Nanobody variants against a Desulfurococcaceae methyltransferase

The starting design was a 120-residue nanobody modelled against the methylated-DNA--protein-cysteine methyltransferase of Desulfurococcaceae. All structures and effects on binding described here were predicted by computer, and none was measured in a laboratory.

Target sequence: MLVLEPNKGFLRKADKKELYEAIYILTMLIPIGKVTTYKSIAKVLGVHPRLVGIALKKNKKPIIIPCHRVISSDGSIRGYSVGGKNVKKKLLEIEGVRIIGEKVDPKYIIDISEQLIS

Starting design: QLQLQESGPGLVKPSETLSLTCTVSGGPVLHKYFLSSWIRQPPGKGLEWIGHIYYSGRTDYNPSLKNRVTISVDTSKNQFSLKLSSVTAADTAVYYCARILILFRHLDSRGQGTLVTVSS

The two are predicted to dock like this:
Amino acid sequence: MLVLEPNKGFLRKADKKELYEAIYILTMLIPIGKVTTYKSIAKVLGVHPRLVGIALKKNKKPIIIPCHRVISSDGSIRGYSVGGKNVKKKLLEIEGVRIIGEKVDPKYIIDISEQLIS
Amino acid sequence: QLQLQESGPGLVKPSETLSLTCTVSGGPVLHKYFLSSWIRQPPGKGLEWIGHIYYSGRTDYNPSLKNRVTISVDTSKNQFSLKLSSVTAADTAVYYCARILILFRHLDSRGQGTLVTVSS
């Protein structure tokens, strides 16, 4: 990820702290009743989806940063640092997300880049 | 898919004004989350930020170029433009129009670039 240093007038590689903050802020943009994917977030930032997963697993503010709204590209619900995938599933259902078996109904999956570009 | 394309003269005489246009397709030229931006790469050097324009029409410029730069937008043509006045050989570079995400000031996308040579 290349970032602008406006006071110095050049672009540079982001550091790890900046990457984590960017992932958290994008996660905060996911509306209640919708989900996105690790891949969708990774695409916006030009990073690997595994880094997104690592950053969200380290989230210390899960109420403010809704990491339960991030799922795998195939619609499957992975683990959740607060109470595991059963809690994640329940939180999504309370928010009005439909889950069929172990997968989120595709109607509720957004591409976060489209949220920013439309 | 969003695309950006630079156009303008590839040769500019010293002391004159460099003028480039970026045509944006696949998305709006002004967007509330993005900065329509000009960057350049002089030969053998890194990417230098020239300036950008916000959705509101506000502009910010590289302090080292501030007095010579004007960035403007034409929403009816979905274009934005660069004018760099009083050019010297030091302004020879590949010029890119680009889109920067405001929240993290990271490069989202850029055009293929156009070489502008400042030469007598």

Residues are numbered sequentially along each chain, not by an antibody scheme. The binder's CDR3 loop lay along a target strand, with R105 and L107 forming backbone hydrogen bonds to target L4 and L2. Between them, binder H106 reached target V44, while binder L103 and F104 rested on a helical patch formed by target A22, I25, L26 and L45. CDR1 covered target L116 and I117, and the binder's framework met the target around G9 and L11.

Trial 1. The CDR1 mutation H31Y was predicted to leave the stability of the complex about the same. Histidine had rested against target L116 and I117 and hydrogen-bonded to their backbone. Tyrosine did likewise one residue along, at I117 and S118, apparently an even trade. The starting design remained the working design.

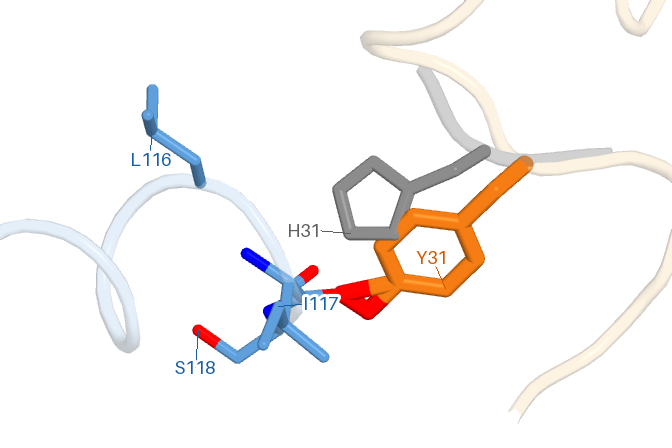
H31Y beside target L116, I117 and S118, with the old side chain in gray, the new one in orange and target residues in blue. Here and below, any dashes link polar atoms that lie close in one sampled model; the text goes by what most predictions agree on, which may be fewer bonds.

Trial 2. H106K, in CDR3, was predicted to stabilize the complex. Lysine kept histidine's contact with target M1 and its hydrogen bond to the V44 backbone, but lay against L45 instead of V3. A flexible carbon chain ending in a charged donor may suit this combination of nonpolar side chains and polar backbone. K106 entered the working design.

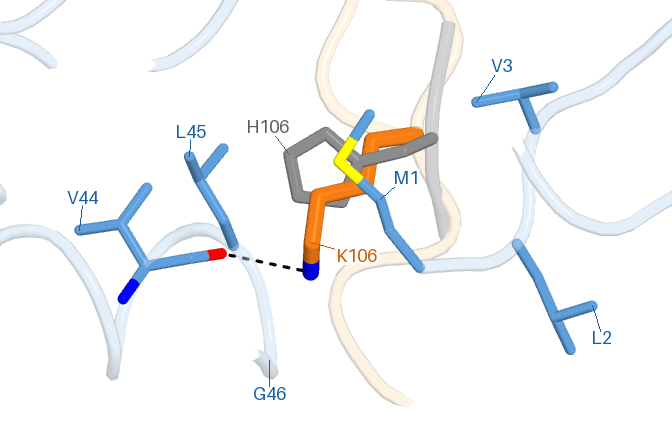
H106K with target M1, V3, V44 and L45.

Trial 3. Together, the CDR3 mutations L101K and K106R were expected to hurt, and neither was kept. Arginine reproduced the contacts of K106. Position 101, however, gave up its packing against target L116 and only grazed V44, while binder L103 lost target I25. These losses suggest that removing the leucine was costly, but the two mutations were not tested separately.

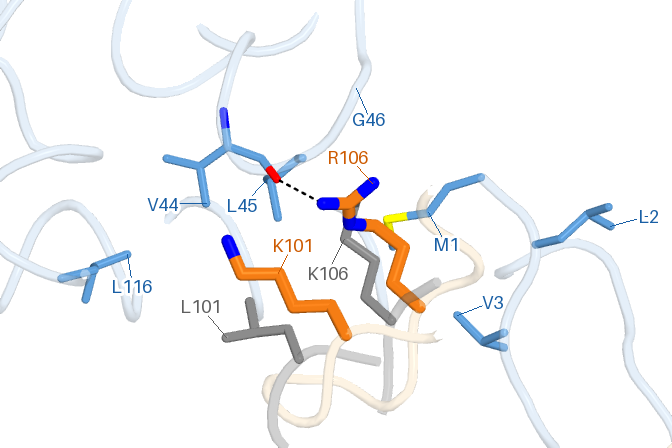
L101K and K106R with target M1, V44, L45 and L116.

Trial 4. K32R, in CDR1, made little difference to predicted binding and was not retained. Neither of these positively charged side chains made a lasting contact with the target.

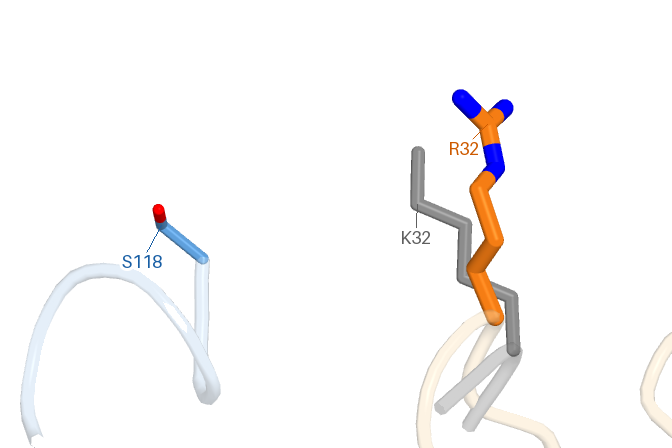
K32R near target S118.

Trial 5. A large destabilization was predicted for K106I, so lysine stayed. The variant could not be placed reliably on the target, leaving its contacts unknown. Isoleucine is shorter, branches next to the backbone and has no side-chain donor for target V44, and any of these differences could have mattered.

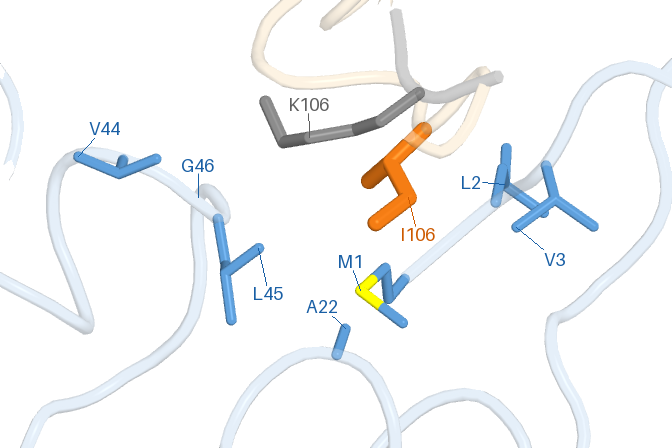
K106I with target M1, V3, V44 and L45.

Trial 6. R105Y, in CDR3, was expected neither to help nor to hurt. The backbone pairing with target L4 and the contact with P6 both survived. Arginine's additional hydrogen bond to L4 gave way to tyrosine packing against that residue, and binder E48 gained a contact with target F10. The changes seemed to balance, and the working design kept R105.

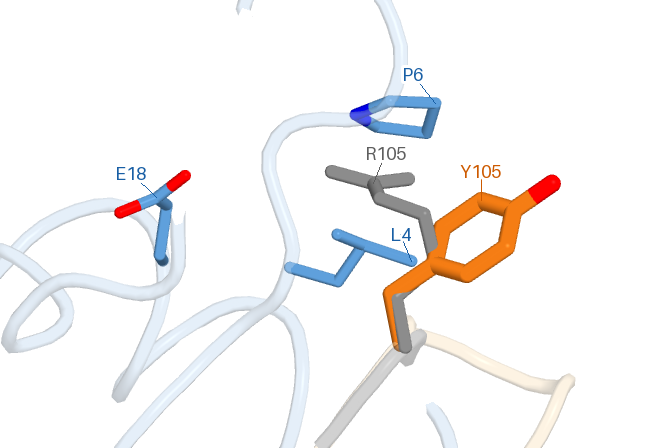
R105Y with target L4, P6 and E18.

Trial 7. The charge reversal K106E was predicted to destabilize the complex severely and was discarded. No dependable binding geometry emerged. Lysine can donate a hydrogen bond to a backbone carbonyl such as that of target V44, whereas a carboxylate cannot, and it would probably be unfavorable beside that oxygen.

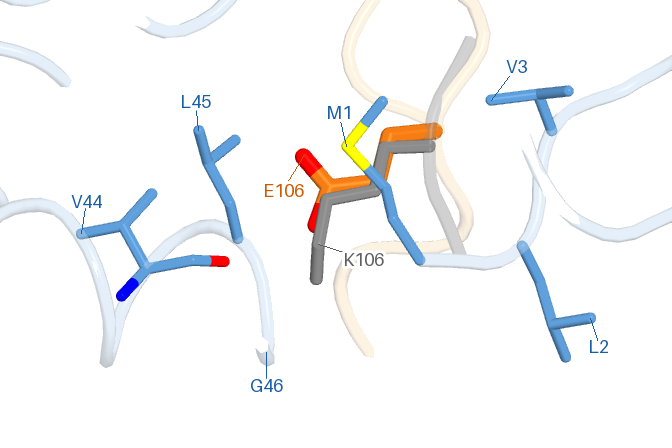
K106E with target M1, V44, L45 and G46.

Trial 8. With G57L, in CDR2, predicted stability was essentially unchanged. Glycine had no consistent contact with the target, and the larger leucine found none either. The mutation was left out.

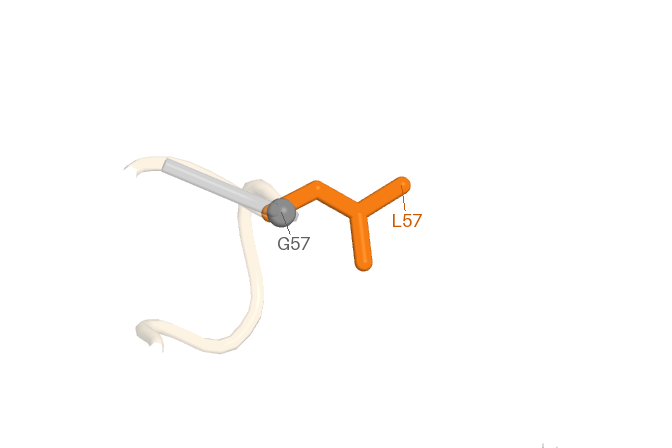
G57L, with no target residue close enough to be drawn.

Trial 9. The CDR3 pair I100L and L107V was predicted to destabilize the complex and was not carried forward. In the working design, binder I100 touched target L4, and L107 sat against target L2 and L11. The variant's placement was too uncertain to show what became of these contacts. Both mutations preserved hydrophobicity, so altered shape was a plausible cause, though this trial could not assign it to either one.

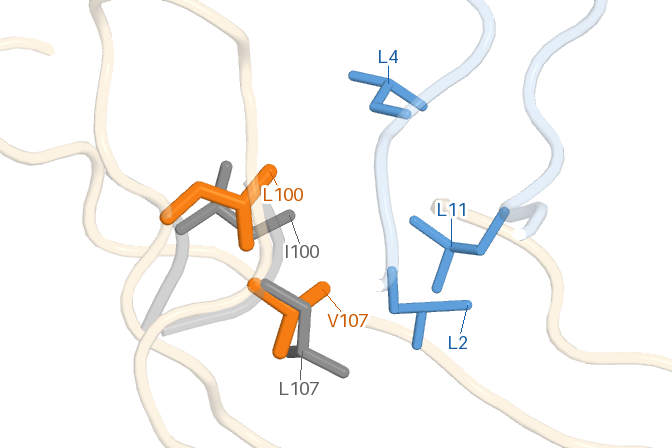
I100L and L107V with target L2, L4 and L11.

Trial 10. L107N was expected to hurt greatly, and leucine was retained. The prediction gave no trustworthy arrangement of the two proteins. A polar amide would probably be a poor partner for target L2 and L11, whose side chains offer no hydrogen bonds to replace those it makes with water.

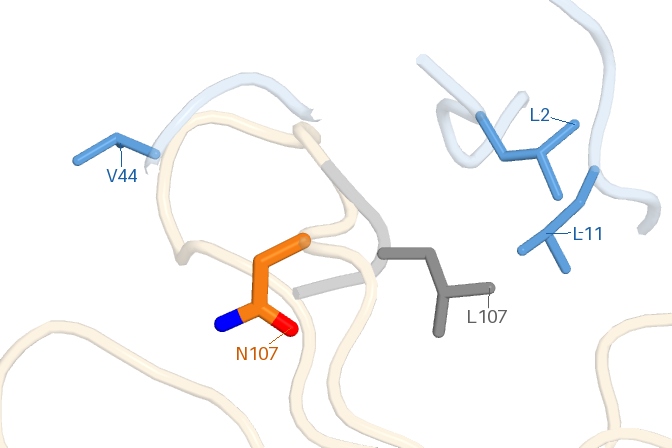
L107N laid onto the earlier design's pose, with target L2, L11 and V44.

Trial 11. R105V was predicted to destabilize the complex strongly and was dropped. Its position on the target was unresolved. Since tyrosine had been tolerated here, loss of charge alone was an unlikely explanation. The short, branched valine may have lacked the reach that let both larger residues cover target P6.

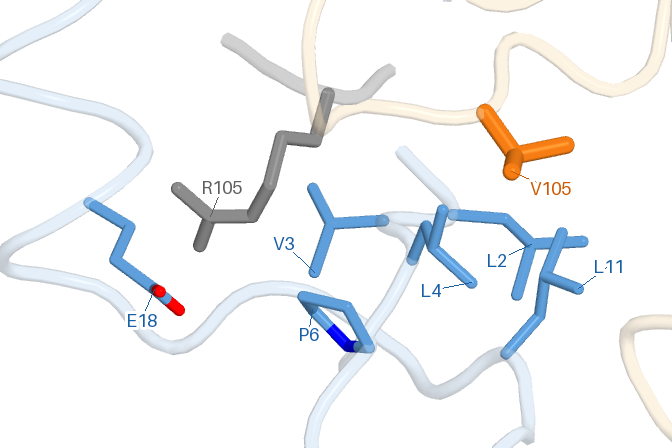
R105V laid onto the earlier design's pose, with target L4, P6 and E18.

Trial 12. I102E, in CDR3, was expected to help, and it joined the working design. Neither residue touched the target consistently, and binder I100 lost its contact with target L4, so the contacts did not explain the gain.

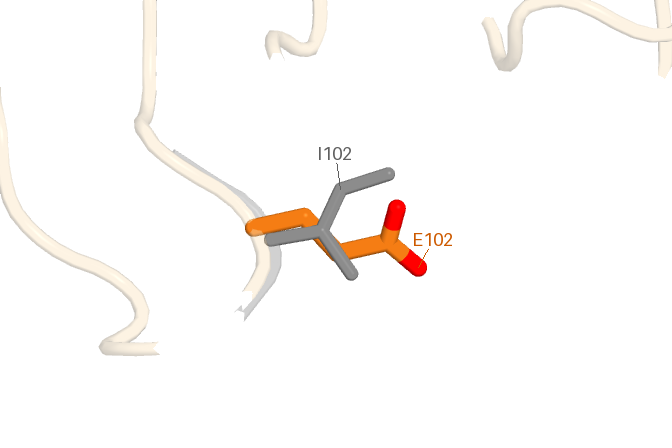
I102E, with no target residue near enough to be shown.

Trial 13. For K106L, the prediction was a less stable complex. Leucine still lay against target M1 and L45, but the hydrogen bond to the V44 backbone disappeared. This supported the inference that lysine's polar tip contributed something that packing alone could not supply. K106 stayed.

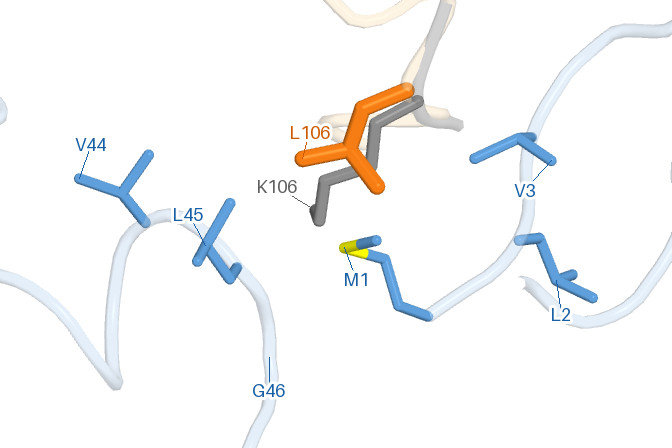
K106L with target M1, V44 and L45.

Trial 14. L107V on its own had no appreciable effect on predicted stability and was not adopted. Valine preserved the backbone pairing and packing with target L2, although it no longer reached L11 and binder L103 lost target I25. This tolerance cast suspicion on I100L, or on the combination, in trial 9, with the caveat that the working design had since acquired E102.

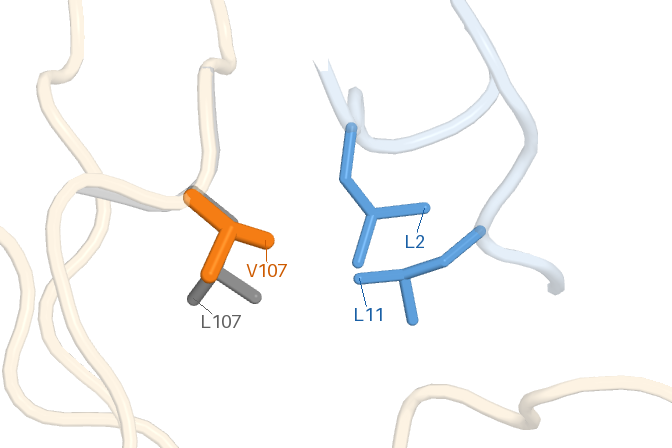
L107V with target L2 and L11.

Trial 15. Y33N in CDR1 and F104L in CDR3 were jointly predicted to stabilize the complex. At position 33, tyrosine's packing against target L116 was replaced by a hydrogen bond to that residue's backbone. Leucine at 104 kept target A22, I25 and L26 but lost L45. Elsewhere, binder L103 gained target L29, and binder L47 stopped packing against target L11. The benefit could have come from the new hydrogen bond, a better fit on the helix, or both. Both mutations were carried forward.

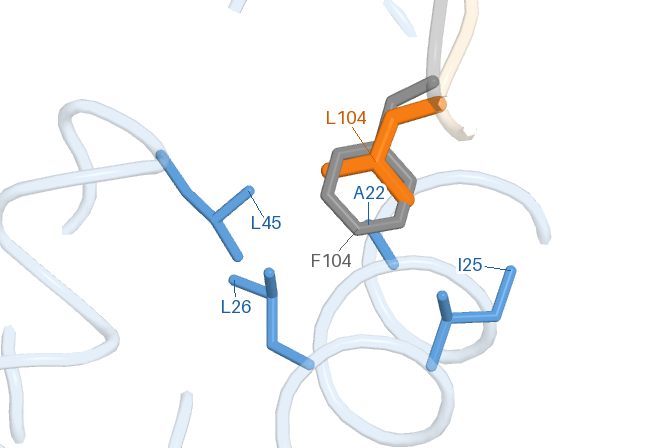
F104L with target A22, I25, L26 and L45.

Trial 16. L104D was expected to hurt badly and was rejected. No reliable model of the complex resulted. Leucine had covered target A22, I25 and L26, and burying a carboxylate on that nonpolar surface would probably carry a heavy desolvation cost.

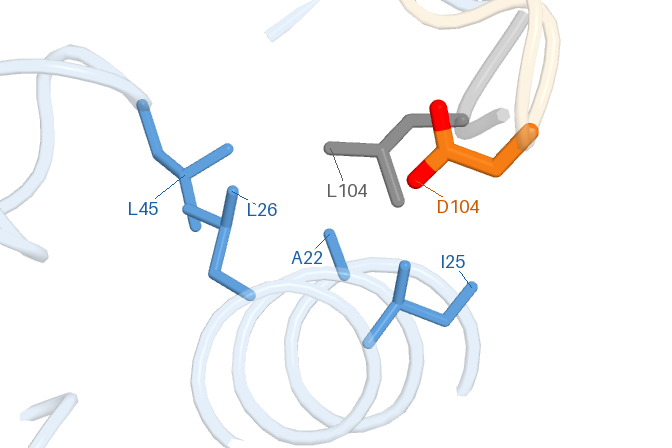
L104D with target A22, I25, L26 and L45.

The best design overall carried Y33N, I102E, F104L and H106K, and was predicted to form a far more stable complex than the starting design.

Final design: QLQLQESGPGLVKPSETLSLTCTVSGGPVLHKNFLSSWIRQPPGKGLEWIGHIYYSGRTDYNPSLKNRVTISVDTSKNQFSLKLSSVTAADTAVYYCARILELLRKLDSRGQGTLVTVSS

Its interface was modelled with confidence. It retained the pairing of CDR3 with the target strand and included a salt bridge between binder R105 and target E18.

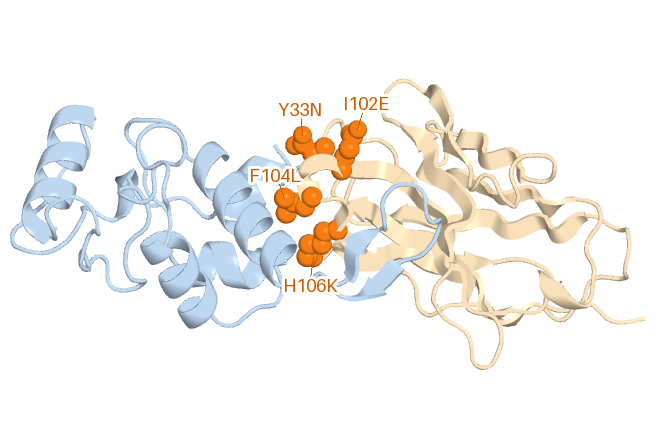
The whole final complex, with the target in pale blue, the binder in pale orange and the side chains that differ from the start as orange spheres.

The predictions favored a binder whose CDR3 paired with the target backbone at L2 and L4 while covering the nearby hydrophobic surfaces. Binder position 104 called for a nonpolar side chain against target A22, I25 and L26, with leucine in the best design. Position 105 accepted a large residue, arginine or tyrosine. Position 106 did best with lysine, which combined packing on target M1 and L45 with a hydrogen bond to V44. Position 107 suited leucine and tolerated valine as a single change.

Around this core, the favored design used H31 and N33 to hydrogen-bond to the target's C-terminal backbone, L101 and L103 for further nonpolar contact, and its framework to hold target G9 to L11. Glutamate was preferred to isoleucine at binder position 102 for reasons that remained unclear, while the substitutions at 31, 32 and 57 mattered little. The predictions argued most strongly against aspartate at 104, valine at 105, isoleucine or glutamate at 106 and asparagine at 107. They also disfavored leucine at 106, L101K combined with K106R, and I100L combined with L107V.